The target was an archease domain-containing protein from Haloechinothrix.

Target sequence: MGSAGTESGYRWLRHTADLRIEAWAPSREKCVAEAVRGLVDSVVEATGDPVSTVEFEVGGETDEDLLVGVLDEVINRMDMSGQVPVTSTVRAGSRGLDVTCGMAELAKTEPVVGVPKPTALHGLQLRKGPNYWSCAVVVEV

Starting nanobody (VHH), numbered sequentially along the chain: QVQLVESGGGLVQVGGSLRLSCVVSGSEDEYYAMGWYRQAPGKRREMVADIFVLGFINYAGSVKGRFTISRDNAKKTSYLQMNNVKPEDTGVYYCRLKNGEDYWGQGTQVTVSS

Backbone model:
Amino acid sequence: MGSAGTESGYRWLRHTADLRIEAWAPSREKCVAEAVRGLVDSVVEATGDPVSTVEFEVGGETDEDLLVGVLDEVINRMDMSGQVPVTSTVRAGSRGLDVTCGMAELAKTEPVVGVPKPTALHGLQLRKGPNYWSCAVVVEV
Amino acid sequence: QVQLVESGGGLVQVGGSLRLSCVVSGSEDEYYAMGWYRQAPGKRREMVADIFVLGFINYAGSVKGRFTISRDNAKKTSYLQMNNVKPEDTGVYYCRLKNGEDYWGQGTQVTVSS
């Protein structure tokens, strides 16, 4: 875990042959945002200025439902548009979570290949600990 | 603490070859992204080659077909094989390692003489 005074962050870990992403933050919403950052960074180097803004809502019965819903929607938008989030802000909403992403265009040579499908996500956890929120997701490769 | 040490830079003639190495110490991570970036005088640092955490490789268009990035996980070492070098390849080459945070080496100078 990033202990060098970082209040929020993520790490990539080995999970058998798959990729595990762990993230932490002072709030549920920031933890979800870090998970998004970890997922996006795993498949693309997202640089450049945003050219558009995308907003969406996610609902669900559990915090894990909210986590998977956000990650699935990010995956879908990258797959459909050829744009990637360079910023992500997550806020609590009346129906769950409200997400705002600043989107940048991929260069012609940037990989869009390798974006996981929503069914590649499993092992989701989103939990409040004593001091910080933490989450985990396994990405099948 | 994570440290990255580049080596292999130097003077090379146009059309020649050079191999850069980057040794990582202080990290026990099994999964990470690695890359090579370069900076010519007066320009921004630019990507040359990346190996993403899941193994995909991306090259800048200007080096595709001429440069090859690789890594040896047992030695914690990344390599950049530079073939058929051109004057525009001149610059300081930096090794990058990423897992949550970015780590950079100090850089190694590559100078392509015409």

All structures and effects on binding described here were predicted by computer rather than measured.

## Mutant 1

E30Y/Y31V/G100H altered CDR1 and CDR3. E30 had formed a salt bridge with target R14, and G100 had grazed target Y10 and R37. Y31 had lain against target W12, L13, R14, D18 and L19, hydrogen-bonding to the backbone of A17 and D18.

Taken together, the edits appeared to disfavor predicted binding, and the parent sequence was kept. No reliable complex emerged. Valine may have been too small to replace the well-embedded ring, though the other edits could have contributed.

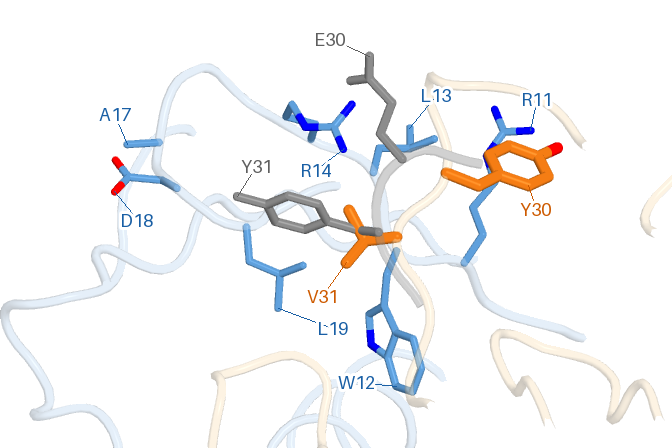
Y31V and E30Y near target W12, R14 and L19, with old side chains gray, new ones orange and target residues blue. The close-ups each come from a single predicted structure, whose polar contacts are dashed; the description keeps to bonds found in a majority of the models.

## Mutant 2

In V53L/K98N, CDR2 residue V53 had touched target W12, L19 and S42, while CDR3 residue K98 had rested on target W12 and paired with D41.

This mutant lost much of its predicted affinity and was dropped. Its placement was uncertain, but asparagine lacks the charge for a salt bridge, and leucine may have crowded the site.

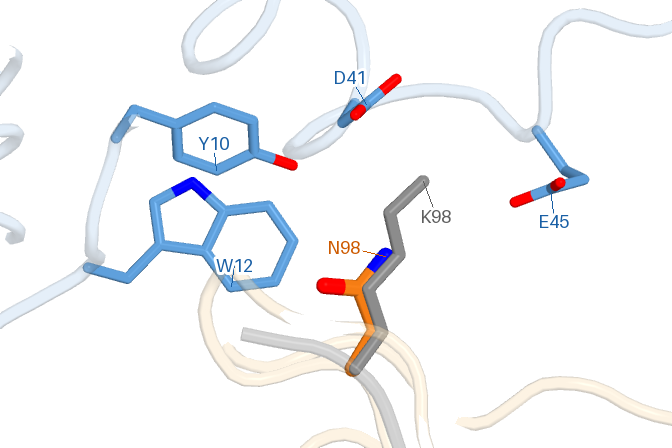
K98N, laid onto the parent's pose, near target W12, D41 and E45.

## Mutant 3

N58V/K98W replaced the same lysine along with CDR2 residue N58, which had only brushed target E110.

The result was a large predicted affinity loss, so the parent sequence stayed. The mutant could not be docked convincingly. Both losing mutants at position 98 lacked the positive charge, suggesting that it mattered beside target D41.

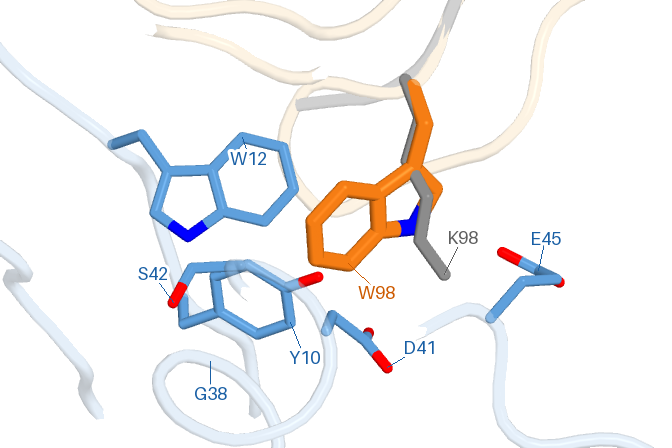
K98W, laid onto the parent's pose, near target Y10, W12 and D41.

## Mutant 4

F52M/G100W replaced the peripheral glycine and CDR2 residue F52, whose ring had covered target V43, V44 and E45.

Against the parent sequence, the mutant lost on predicted affinity and was discarded. No dependable binding mode was found. Flexible methionine may have covered the patch less well than a ring, or tryptophan may have been too bulky.

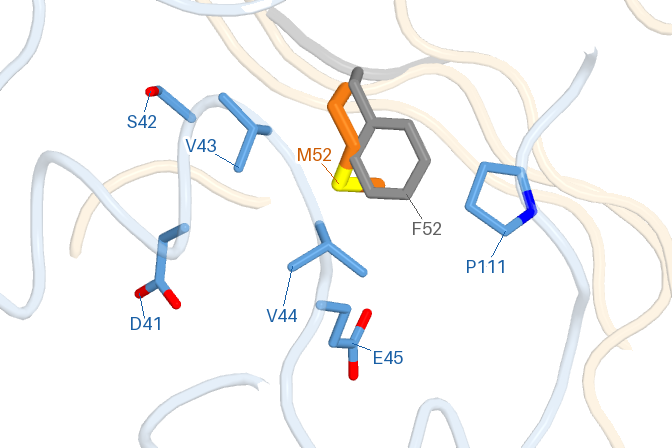
F52M near target V43, V44 and E45.

## Mutant 5

F52Y added a hydroxyl to that ring over target V43 to E45.

Predicted engagement of the target waned, and the edit was not kept. Y52 still touched target V44 and E45 but left V43, while binder N58 gained a hydrogen bond to the target E110 backbone. In this setting, the lost hydrophobic contact perhaps outweighed the new bond.

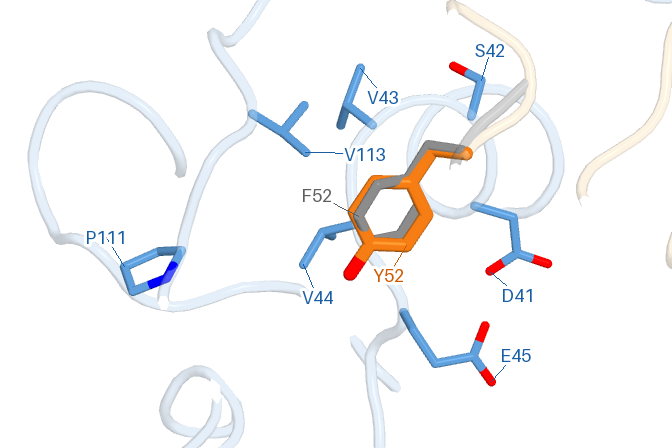
F52Y near target V43, V44 and E45.

## Mutant 6

E30F/V53P removed the glutamate paired with target R14 and the valine lying against target W12, L19 and S42.

Together, these edits appeared to favor predicted binding, and the mutant became the parent sequence. F30 made no consistent contact, while P53 retained target W12 and S42. Binder F52 reached target S42 and binder F56 reached target P116, although binder D29 lost its salt bridge to target R11. Proline may have stiffened CDR2 in a useful shape, but its effect was not isolated.

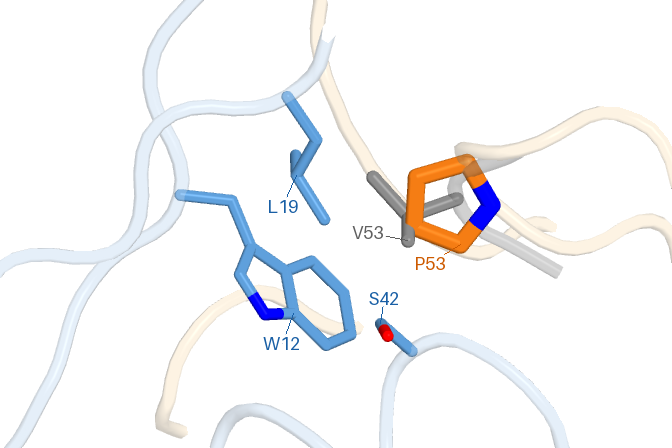
V53P near target W12, L19 and S42.

## Mutant 7

P53V/F56R/N99F reversed the proline edit at target W12 and S42. It also replaced CDR2 residue F56, which had touched target V43 and P116, and CDR3 residue N99, which had contacted target R11 and W12 and hydrogen-bonded to the W12 backbone.

The mutant shed much of its predicted affinity and was set aside. With no trustworthy structure, the cause was unclear. Losing the proline or placing a charge on a hydrophobic patch were both plausible.

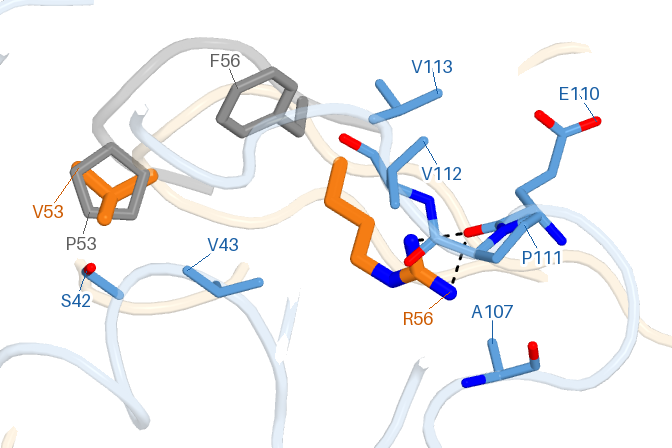
F56R and P53V near target S42, V43 and V113.

## Mutant 8

Y31F removed the hydroxyl from the CDR1 ring, which by then contacted target L13, R14 and L19.

A predicted affinity gain followed, and Y31F joined the parent sequence. F31 kept those neighbors and added target W12, while binder framework residue K64 met target V112. The tyrosine's earlier hydrogen bonds were already absent in the parent, so a less polar ring probably settled into the site at little cost.

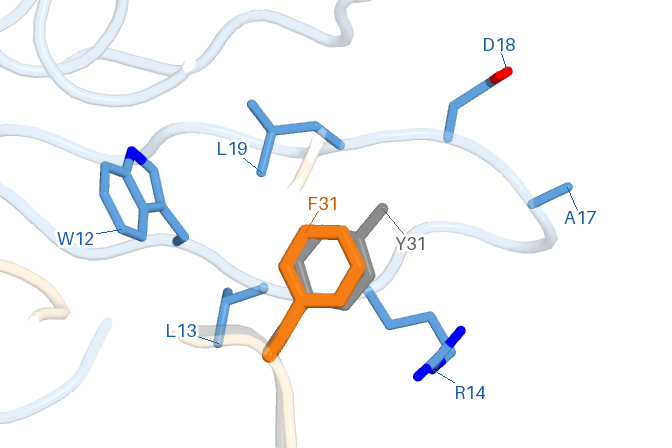
Y31F near target W12, L13, R14 and L19.

## Mutant 9

F31Y/Y32V/F52L changed three aromatic residues. F31 had touched target W12, L13, R14 and L19, Y32 had skimmed target W12, and F52 had spanned target S42 to E45.

Against the parent sequence, the mutant lost heavily on predicted affinity and was rejected. Y31 gave up target W12 and L13, V32 remained marginal, and L52 no longer reached target E45. That glutamate gained a hydrogen bond from binder Y37, but lost its salt bridge with binder K98 and lay near the like-charged binder D50. Poorer ring contacts and less favorable charge pairing may both have counted.

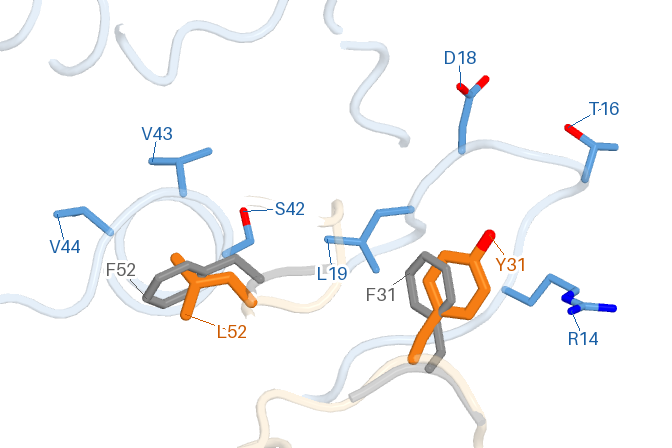
F31Y and F52L near target R14, L19, V43 and V44.

## Mutant 10

In A33S/F52Y/F56G, CDR1 residue A33 had rested on target W12. F52 had covered target S42 to E45, and F56 had lain against target V43, G114, V115 and P116.

Predicted engagement intensified, and all three edits were carried forward. The binder shifted, leaving S33 and G56 with only glancing contacts and Y52 over target V43, V44 and E45. Binder L54 gained a backbone-to-backbone hydrogen bond with target S42, binder F31 traded target W12 for D18, and binder D50 approached target E45.

Removing the F56 ring may have let CDR2 reseat. F52Y had been unfavorable alone, so either its setting mattered or the other edits outweighed it.

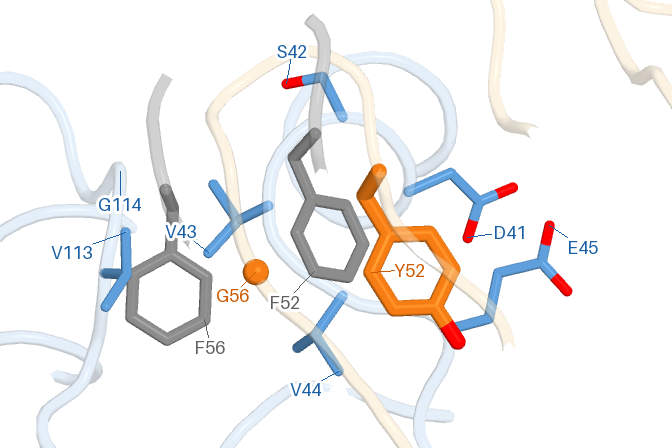
F52Y and F56G near target V43, V44, E45 and V113.

## Mutant 11

Y32R/G55I edited two residues with little direct contact: Y32 beside target W12, and CDR2 residue G55 beside target V113.

In combination, they appeared to disfavor predicted binding strongly, and neither was retained. The complex could not be modelled with confidence. Glycine may have allowed a turn that isoleucine resisted, or arginine may have disturbed CDR1.

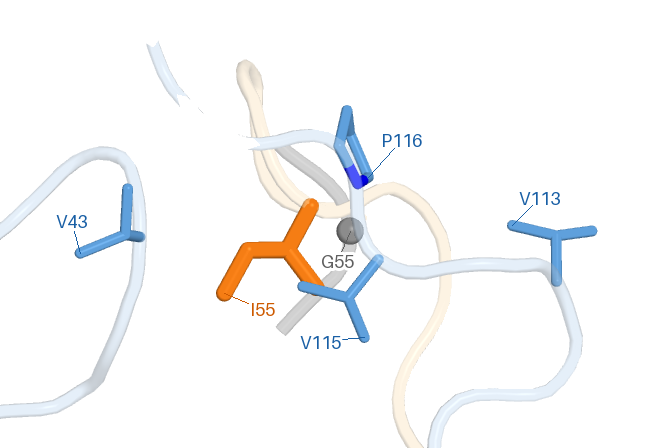
G55I near target V43, V113 and P116.

## Mutant 12

N99F replaced the asparagine that touched target W12 and hydrogen-bonded to its backbone.

The mutant roughly kept its predicted affinity, and the parent sequence was unchanged. F99 also lay against target W12 and bonded to it through the main chain, which could explain the tolerance. Binder F31 and K98 added contacts with that tryptophan, without evident benefit. The result suggested that N99F alone had not caused the loss in mutant 7.

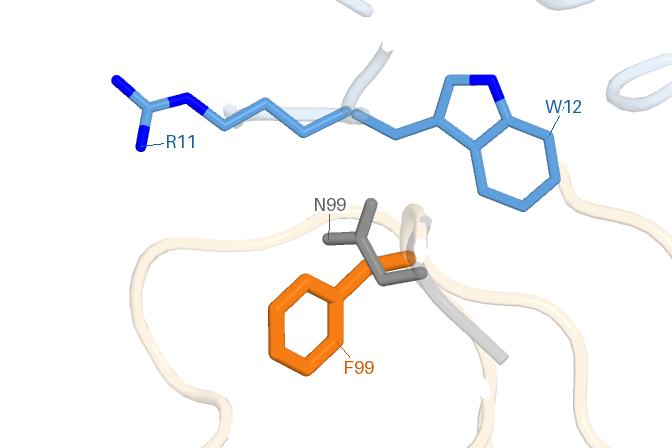
N99F near target R11 and W12.

## Mutant 13

D50T/K98R removed the CDR2 aspartate that sat near the like-charged target E45. It also replaced the lysine that bridged target D41 and E45 and hydrogen-bonded to target Y10.

The outcome was a predicted affinity loss, so both edits were dropped. T50 had no lasting contact. R98 preserved the salt bridges but lost the Y10 bond and approached the positive target R37, while binder L54 left target G114 and V141. Arginine may have exchanged one repulsion for another, masking any benefit from D50T.

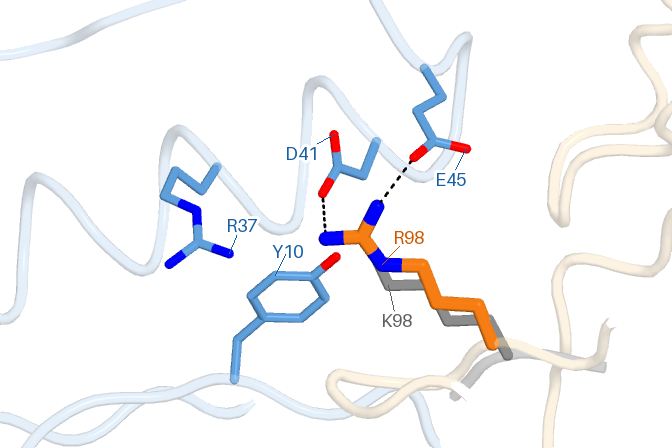
K98R near target Y10, R37, D41 and E45.

## Mutant 14

K98S/G100D replaced the lysine held by target Y10, D41 and E45, and the glycine at the edge of target Y10.

Compared with the parent sequence, the mutant lost on predicted affinity and was not adopted. The binder moved, with S98 just reaching target W12 and D100 just reaching target G2. Binder R96 also lost its salt bridge to target E45. New contacts from binder F31 and S33 to target W12 apparently did not make up for the missing charge pairs.

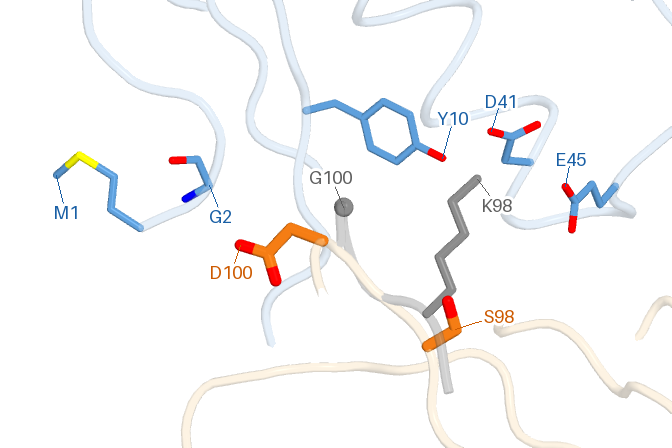
K98S and G100D near target G2, Y10, D41 and E45.

## Mutant 15

In F31M/Y32L/N99P, F31 had contacted target R14, D18 and L19. Y32 had grazed target W12, and N99 had hydrogen-bonded to its backbone.

Predicted engagement fell sharply, and the parent sequence stood. No credible arrangement was obtained. Methionine removed the ring at position 31, and proline, unlike asparagine or phenylalanine, has no backbone NH to donate. Either change could have been responsible.

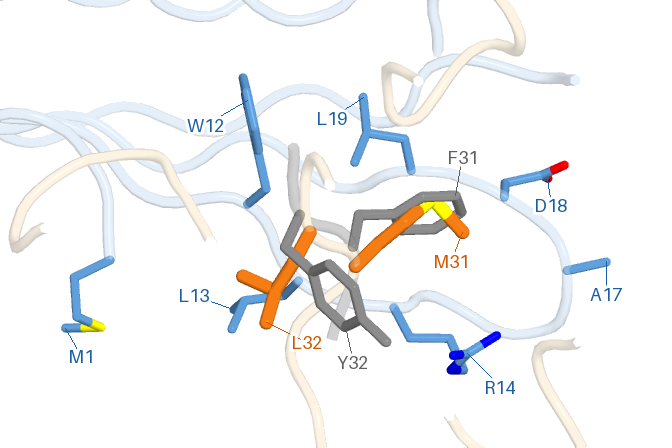
F31M and Y32L near target W12, R14, D18 and L19.

## Mutant 16

G100S added a small side chain where glycine had made only faint contact with target Y10.

Taken on its own, the edit appeared to disfavor predicted binding and was discarded. S100 lightly touched target Y10 and R11, which did not explain the loss. Every mutant replacing this glycine had fared worse, so CDR3 may have needed its backbone freedom.

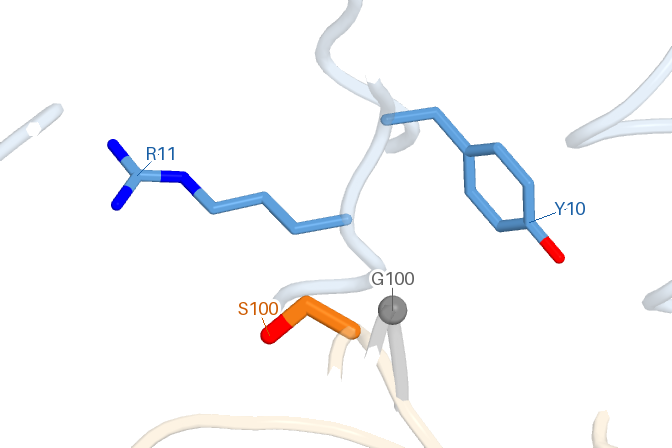
G100S near target Y10 and R11.

## Mutant 17

F30I/Y32T replaced two CDR1 rings. F30 had by then come to rest on target L13, while Y32 was still only skimming target W12.

The mutant gained predicted affinity and became the parent sequence. I30 lay against target R14, and T32 remained marginal at W12. These contacts explained little, though smaller neighbors may have helped seat binder F31.

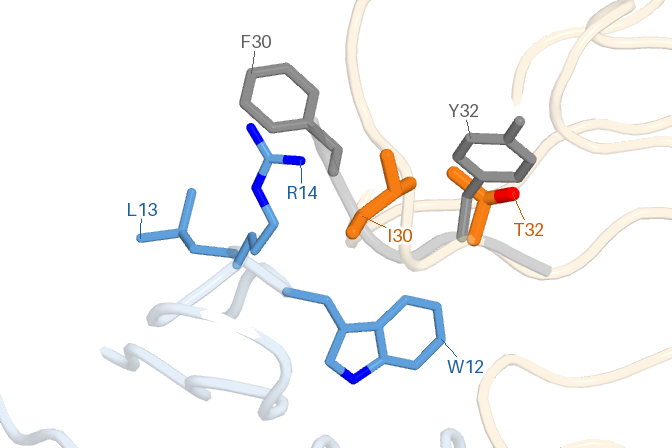
F30I and Y32T near target W12, L13 and R14.

## What the predictions favored

Mutant 17 was the best design overall, with a confidently modelled interface and far better predicted binding than the start. Its net edits were E30I/Y31F/Y32T/A33S/F52Y/V53P/F56G.

Final sequence: QVQLVESGGGLVQVGGSLRLSCVVSGSEDIFTSMGWYRQAPGKRREMVADIYPLGGINYAGSVKGRFTISRDNAKKTSYLQMNNVKPEDTGVYYCRLKNGEDYWGQGTQVTVSS

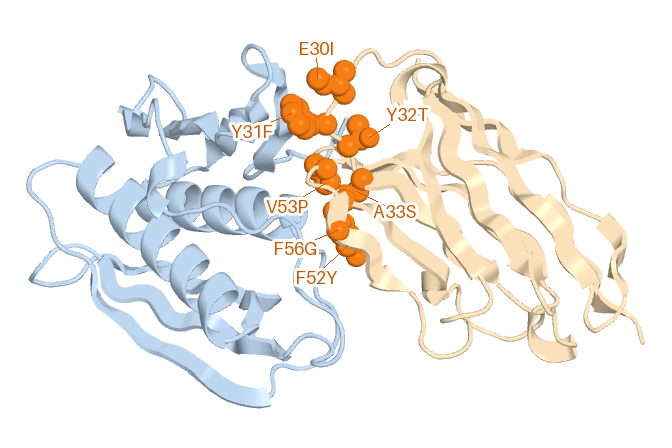
The final complex, with the target pale blue, the binder pale orange and side chains that differed from the start as orange spheres.

In CDR1, the predictions favored phenylalanine at position 31 against target L13, R14, D18 and L19, the only improvement traced to a single edit. Smaller, uncharged residues suited the flanking positions 30 and 32.

In CDR2, they favored an aromatic residue at 52 over target V43 to E45, proline at 53 against target W12 and S42, and no need for bulk at 56, though these preferences came largely from combined edits. Binder L54, never edited, lay among target L19, G114, P116 and V141 and bonded to the S42 backbone.

The target's acidic residues were met by positive side chains: binder K98 at D41 and E45, binder R96 at E45, and binder K64 at E110. Position 99 accepted asparagine or phenylalanine, each hydrogen-bonding to the target W12 backbone.

The predictions argued against replacing binder K98, even with arginine, losing the rings at 31 or 52, or adding a side chain at 100. Bulk at 55 and proline at 99 were also suspect, although neither was tested alone.